A methionine on a loop marks this site on the target, a BrnT family toxin from Cyanophyceae. The site also takes in a helical phenylalanine, hydrophobic strand residues and several acidic loop residues. The binder is a nanobody.

Target sequence: MARSRFYLDRLKSTSNVHFPIEMKYQWDNNKATGNLRKHGIDFADAVSIFKDDLAITIFDERFEEERYVTIGIDALGRVLVVVYTVRGDEIRLISARKATRKEQQQYQEG

Starting nanobody: QVQLQESGGGLVQAGGSLRLSCAASGNVRTIAMTGWYRQAPGKEREFVAAIVIPDSTNYADSVKGRFTISRDNAKNTVYLQMNSLKPEDTAVYYCASNFNQYWGQGTQVTVSS

Co-folded model of the target and the binder:
Amino acid sequence: MARSRFYLDRLKSTSNVHFPIEMKYQWDNNKATGNLRKHGIDFADAVSIFKDDLAITIFDERFEEERYVTIGIDALGRVLVVVYTVRGDEIRLISARKATRKEQQQYQEG
Amino acid sequence: QVQLQESGGGLVQAGGSLRLSCAASGNVRTIAMTGWYRQAPGKEREFVAAIVIPDSTNYADSVKGRFTISRDNAKNTVYLQMNSLKPEDTAVYYCASNFNQYWGQGTQVTVSS
């Protein structure tokens, strides 16, 4: 709620420009806490990979729920692997971790 | 950088149809998600539809069954087919790509009763 009002207030501050709407990022707080403990990656930091023009996104059809994997560079310069679902303009994070060396090579090759 | 160009807007009577196009150009590896948003005068910009690779689509409840989003990868273009248009669909329609990092300039759709 509070984050949504802040976001809307920023969008309405400009009268002569398109008002961009950022993707809505969500997650289970228990999963976020567990992910930070297990992998050392905060979900709030991990979402910055979605601004990476060179990120690679893969659809994972092995699950009943449609899952996506994005390999990209975050704002801290780390190559991450983030697993998530998409509904409309909402992204729900499931896990985030540093890429292995093999995955980093995949990111570099494209 | 990615540039987006919408086209296909215009004036149409209620019950009519329009097809919007969002052509992408520039320097990206893969565009995984493209969405359409709209903004009516005095209202906030709202989600309309999105397409995610390979062909997963999502729609706002207000347009389900009337609007269809699709993609032509060879042309780097996403389409929004709008059928059974209503006056409340009147808005400037914007496409957004790369997880809403890039936006087009908008195209006006006006549905007269």
């Amino acid at each position: 709620m509070a984050r949504s009002r802040f976001y809307l207030d920023r969008l309405k501050s400009t009268s002569n420009v398109h008002f961009p709407i950022e993707m809505k990022y969500q997650w289970d707080n228990n999963k976020a806490t567990g992910n930070l403990r297990k992998h050392g990656i905060d979900f709030a930091d991990a979402v910055s990979i979605f601004k990476d023009d060179l990120a690679i996104t893969i659809f994972d059809e092995r699950f009943e729920e449609e899952r996506y994997v994005t390999i990209g560079i975050d704002a801290l310069g780390r190559v991450l692997v983030v697993v998530y679902t998409v509904r409309g303009d909402e992204i729900r994070l499931i896990s985030a971790r540093k890429a292995t060396r093999k995955e980093q090579q995949q990111y570099q090759e494209g | 950088q990615v540039q987006l160009q919408e086209s296909g807007g215009g004036l149409v009577q209620a019950g009519g149809s329009l097809r919007l196009s969002c052509a992408a150009s520039g320097n990206v590896r893969t565009i995984a998600m493209t969405g359409w948003y709209r903004q009516a005068p005095g209202k906030e910009r709202e989600f309309v539809a999105a397409i995610v690779i390979p062909d997963s689509t999502n729609y706002a409840d207000s347009v389900k069954g009337r609007f269809t989003i699709s993609r032509d990868n060879a042309k780097n273009t996403v389409y929004l087919q709008m059928n059974s248009l209503k006056p409340e669909d009147t808005a400037v329609y914007y496409c957004a790509s790369n997880f809403n990092q890039y936006w087009g300039q908008g195209t006006q759709v006006t549905v007269s009763s």

Every structure here is a model, and every verdict on binding comes from computation, not measurement. Numbering runs sequentially along each chain, without an antibody scheme. Each candidate makes one change to the nanobody and is compared with the baseline, the best design so far.

## Position 28, threonine

Q: What does V28T do in CDR1?

A: It is predicted to leave binding about the same. Neither valine nor the similarly sized threonine keeps a steady contact with the target, so the new hydroxyl has no evident partner. The starting design remains the baseline.

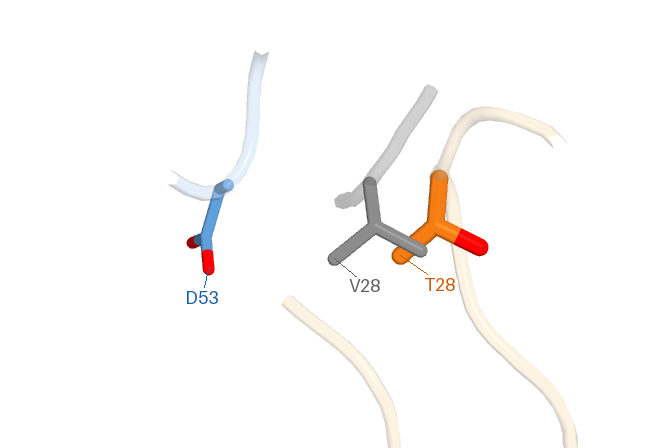
V28T near target D53, with the old side chain gray, the new one orange and the target blue, as in all close-ups. Each close-up shows one of several predicted models, with close polar atoms joined by dashes; the discussion ignores those that don't recur across predictions.

## Position 53, tryptophan

Q: How does I53W fare in CDR2?

A: This candidate is expected to be a much weaker binder. Isoleucine rests against the target's strand residues T57 and Y68, and its backbone hydrogen-bonds to Y68. With tryptophan, no reliable binding arrangement emerges, perhaps because the ring is too bulky. Isoleucine stays.

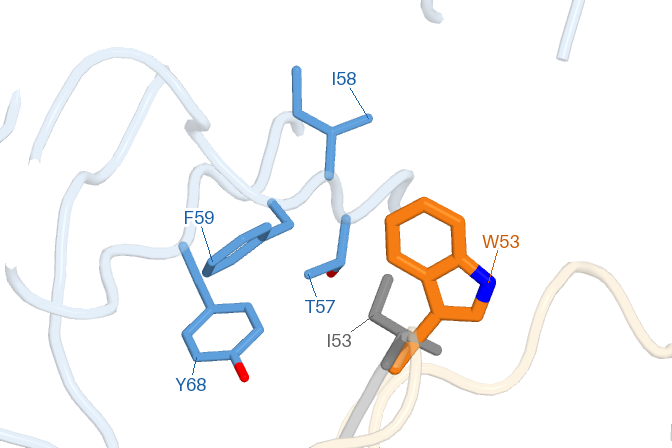
I53W with target T57, I58, F59 and Y68.

## Position 32, proline

Q: What follows from A32P in CDR1?

A: Predicted binding hardly moves. Proline lies against target T57 as alanine does, although the neighbouring binder M33 loses touch with target V86. The ring seems tolerated without adding anything, and the baseline keeps alanine.

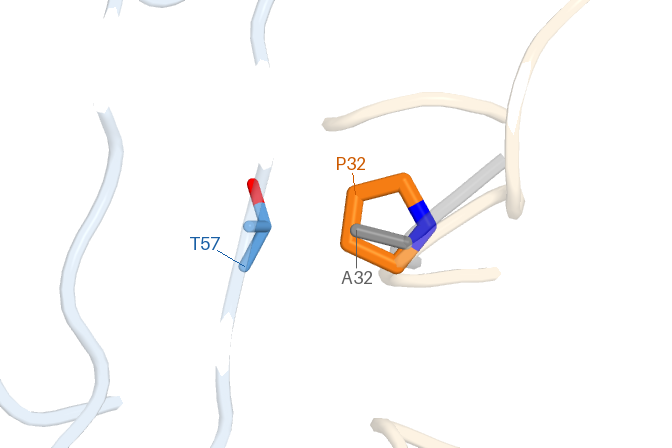
A32P with target T57.

## Position 58, leucine

Q: What about N58L in CDR2?

A: It is predicted to diminish binding. Asparagine sits against the target's R87 and G88, while leucine touches R87 and V86. Binder V52 loses its own contact with V86, and a new backbone hydrogen bond from binder R29 to target D53 does not compensate. A polar amide may better suit the backbone exposed at G88, and it is retained.

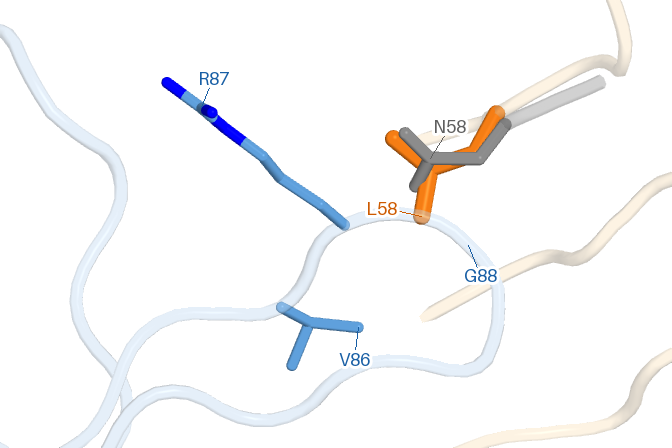
N58L with target V86, R87 and G88.

## Position 99, isoleucine

Q: What happens with F99I in CDR3?

A: The change is predicted to diminish binding sharply. Phenylalanine nestles among the target's M23, F50, Y84 and I91, a hydrophobic cluster well suited to an aromatic ring. With isoleucine the complex cannot be modelled with confidence, possibly because the shorter side chain leaves that space unfilled. F99 stays.

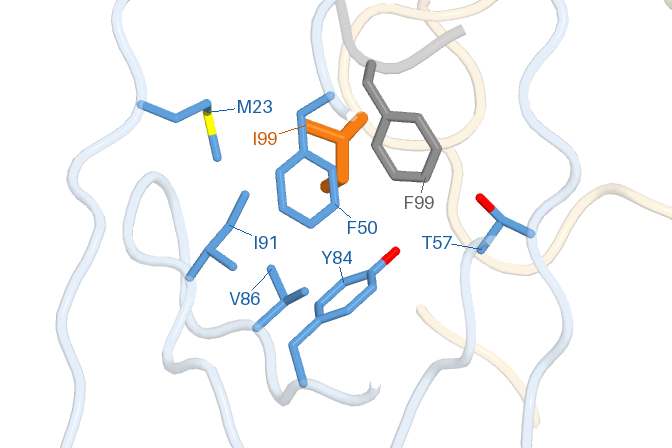
F99I with target M23, F50, T57, Y84, V86 and I91.

## Position 53, methionine

Q: Where does I53M in CDR2 lead?

A: A weaker binder is expected. Methionine keeps the contact with target T57 and the backbone hydrogen bond to Y68, but no longer packs against that tyrosine. Isoleucine's compact branching probably fits the ring better than a flexible chain does, and the baseline stands.

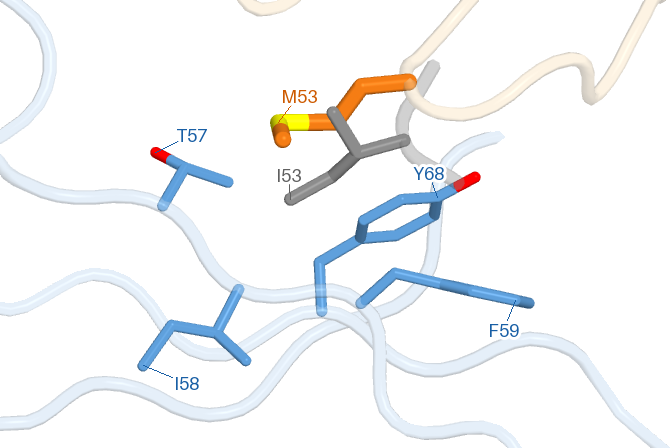
I53M with target T57, I58, F59 and Y68.

## Position 54, isoleucine

Q: And P54I, next door in CDR2?

A: The candidate is expected to bind about as well as the baseline. Proline touches target F59, whereas isoleucine finds no lasting partner. Binder I53 picks up target I58 and F59 but loses its backbone hydrogen bond to target Y68, which now bonds with binder S56. These exchanges appear to cancel, and proline stays.

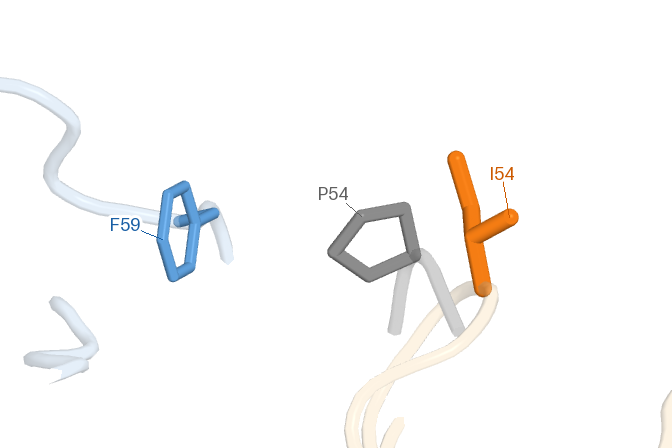
P54I with target F59.

## Position 28, arginine

Q: What does V28R do in CDR1?

A: A much weaker binder is predicted, and the change is dropped. Valine has no steady target contact to lose, yet arginine leaves the nanobody without a dependable placement. The contacts do not explain this. Since threonine is tolerated, the extra length or charge may disturb the loop.

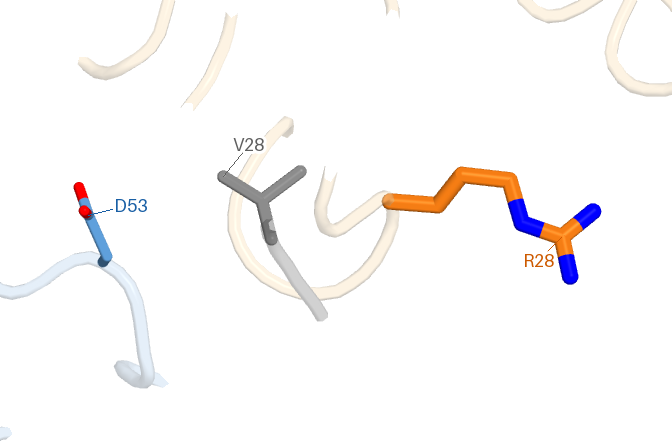
V28R near target D53, with the variant laid onto the earlier design's pose.

## Position 99, leucine

Q: How does F99L fare in CDR3?

A: It is predicted to diminish binding greatly. As with isoleucine, no trustworthy model of the complex replaces the one with phenylalanine among target M23, F50, Y84 and I91. Together the two candidates suggest that this cluster needs the ring's size or flatness as well as its hydrophobicity. The baseline keeps F99.

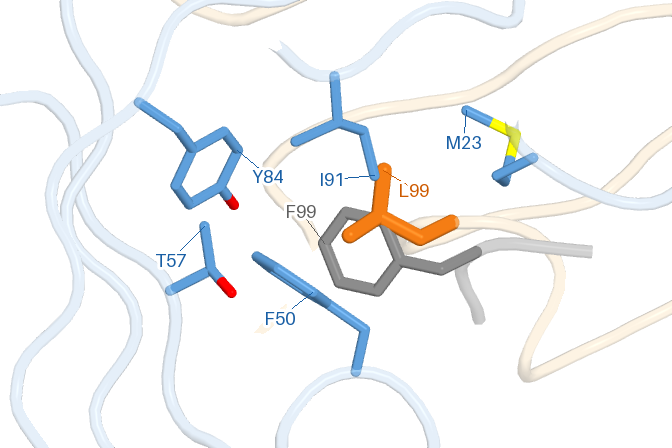
F99L with target M23, F50, T57, Y84 and I91.

## Position 52, leucine

Q: What comes of V52L in CDR2?

A: This change is predicted to boost binding. Leucine meets the same target residues as valine, Y68 and V86, while binder M33 lets go of V86. With no new partner to account for the gain, the likely reason is that an extra carbon fills this hydrophobic spot more snugly. V52L enters the baseline.

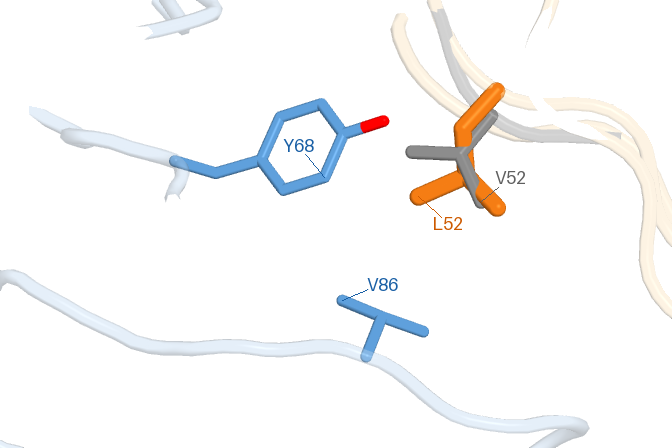
V52L with target Y68 and V86.

## Position 100, lysine

Q: What is the effect of N100K in CDR3?

A: The candidate is expected to be a weaker binder. Asparagine touches target M23 and hydrogen-bonds to the backbone of target I21. Lysine keeps M23 but trades that bond for a salt bridge with target D89. The nanobody shifts, and its M33 moves from M23 to D89. The charge pair apparently cannot repay the lost bond and altered seating, so N100 stays.

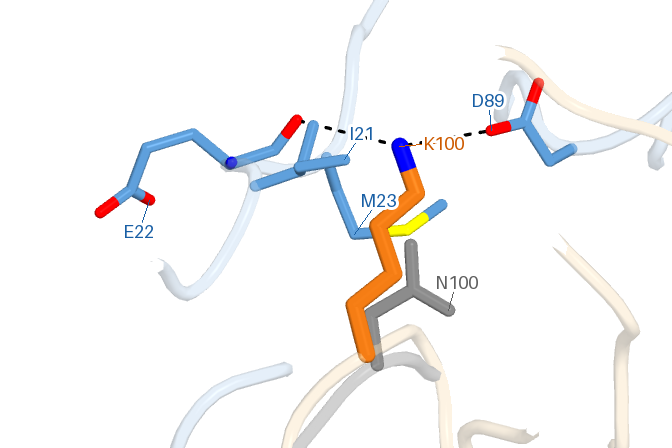
N100K with target I21, E22, M23 and D89, the old binder laid onto the new pose.

## Position 101, aspartate

Q: What about Q101D in CDR3?

A: A far weaker binder is expected. Glutamine lies against target K51 and hydrogen-bonds to its backbone and to target D53. Aspartate keeps only the packing, and binder Y37 also loses its packing against target D89. Aspartate is shorter, cannot donate those bonds, and may be repelled by D53. Glutamine remains.

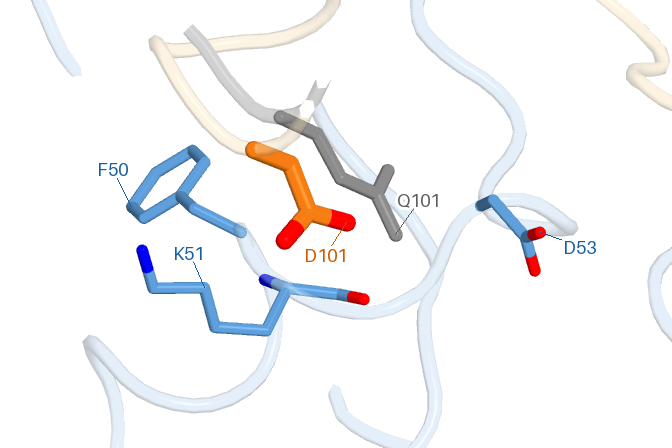
Q101D with target F50, K51 and D53.

## Position 33, tryptophan

Q: Where does M33W in CDR1 lead?

A: A stronger binder is expected. Methionine here touches only target M23. Tryptophan keeps that contact, reaches D89 and hydrogen-bonds to the backbone of G88, while binder A50 also settles against G88. The indole probably suits this spot because it pairs a broad nonpolar face with a hydrogen-bond donor. M33W joins V52L in the baseline.

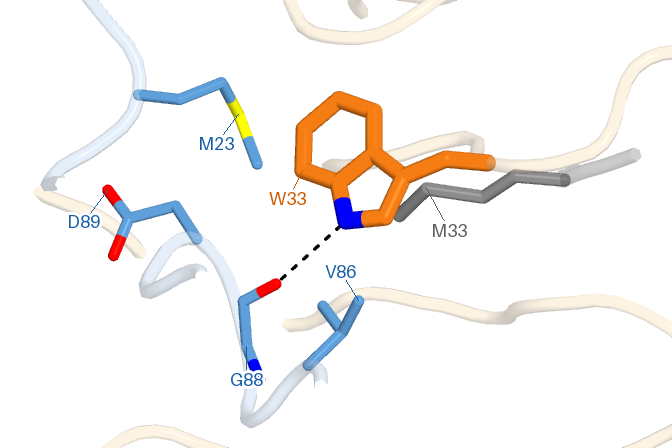
M33W with target M23, V86, G88 and D89.

## Position 53, alanine

Q: What happens with I53A in CDR2?

A: It is predicted to diminish binding severely, and is set aside. Isoleucine packs against target Y68 and bonds to it through the backbone, whereas alanine only grazes Y68 and F59. Taken with tryptophan and methionine, this suggests a position that needs a hydrophobic side chain of particular size and shape.

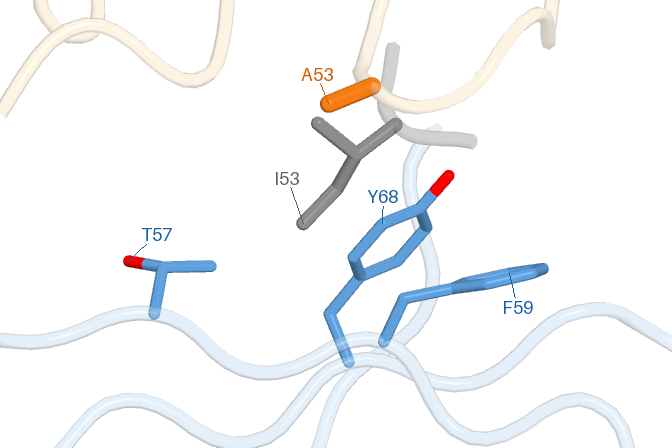
I53A with target T57, F59 and Y68.

## Position 50, asparagine

Q: What follows from A50N in CDR2?

A: This candidate is expected to be a much weaker binder. Alanine sits against target G88. Asparagine hydrogen-bonds to that glycine's backbone, but binder W33 loses its own bond there and now touches target V86 and I91. Binder I53 and N58 also lose their packing against target Y68 and R87, respectively. The larger side chain seems to crowd its neighbours, and alanine stays.

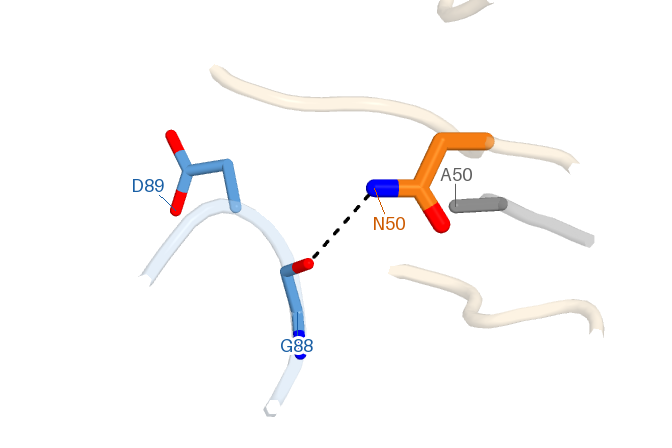
A50N with target G88 and D89.

## Position 33, isoleucine

Q: How does W33I fare in CDR1?

A: The change is predicted to diminish binding. Isoleucine merely brushes target M23 and V86, giving up tryptophan's D89 contact and G88 hydrogen bond. Binder A50 loses touch with G88, and binder Y37 its bond to D89. New hydrogen bonds from binder Q1 and R29 do not make up for this. Isoleucine presumably lacks both the reach and the donor, so W33 is kept.

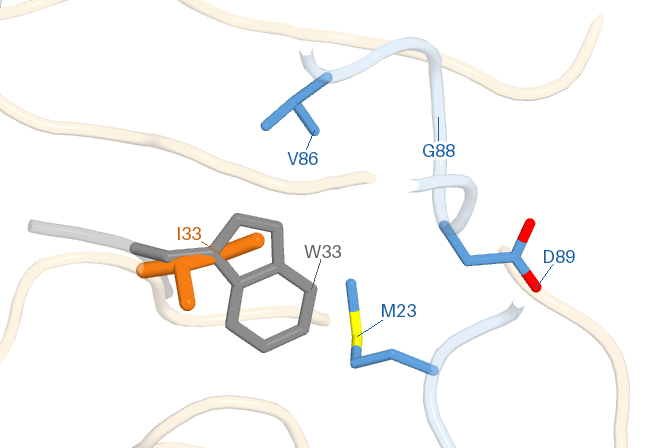
W33I with target M23, V86, G88 and D89.

## Position 102, lysine

Q: What does Y102K do in CDR3?

A: Binding is predicted to stay much as it is. Tyrosine's hydrogen bond to target D53 becomes a salt bridge, while binder W103 loses contact with target I21. Either kind of polar partner seems to serve D53, and the baseline keeps tyrosine.

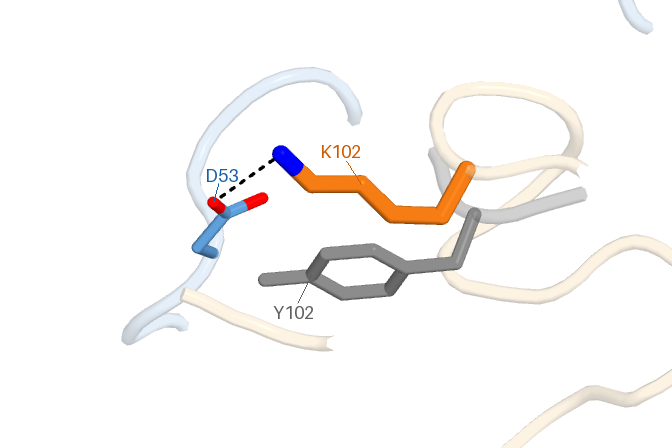
Y102K with target D53.

## What the target wants

The best design overall carries M33W and V52L. It is expected to be a much stronger binder than the start, though its modelled interface is only moderately confident.

Final nanobody: QVQLQESGGGLVQAGGSLRLSCAASGNVRTIAWTGWYRQAPGKEREFVAAILIPDSTNYADSVKGRFTISRDNAKNTVYLQMNSLKPEDTAVYYCASNFNQYWGQGTQVTVSS

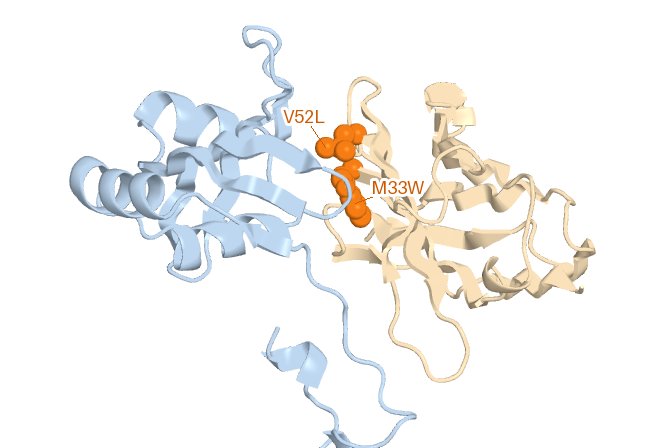
The whole final complex, with the target pale blue, the binder pale orange and the side chains that differ from the start as orange spheres.

The predictions favor a closely fitted hydrophobic core. That means the binder's F99 among target M23, F50, Y84 and I91, its L52 against Y68 and V86, and its I53 against Y68. They also favor the binder's W33, which spans target M23 and D89 and bonds to the G88 backbone, with a small alanine at binder position 50 leaving it room.

Around that core, they favor neutral amides that reach the target's backbone: binder N58 at G88, N100 at I21 and Q101 at K51. Binder positions 32, 54 and 102 accept the alternatives tried, with no predicted gain.

The changes to avoid in the binder, on these predictions, are aliphatic replacements for F99 or W33, a larger, smaller or unbranched residue at 53, asparagine at 50, leucine at 58 and arginine at 28. Lysine at 100 and aspartate at 101 are also disfavored, as each gives up a hydrogen bond to the target's backbone.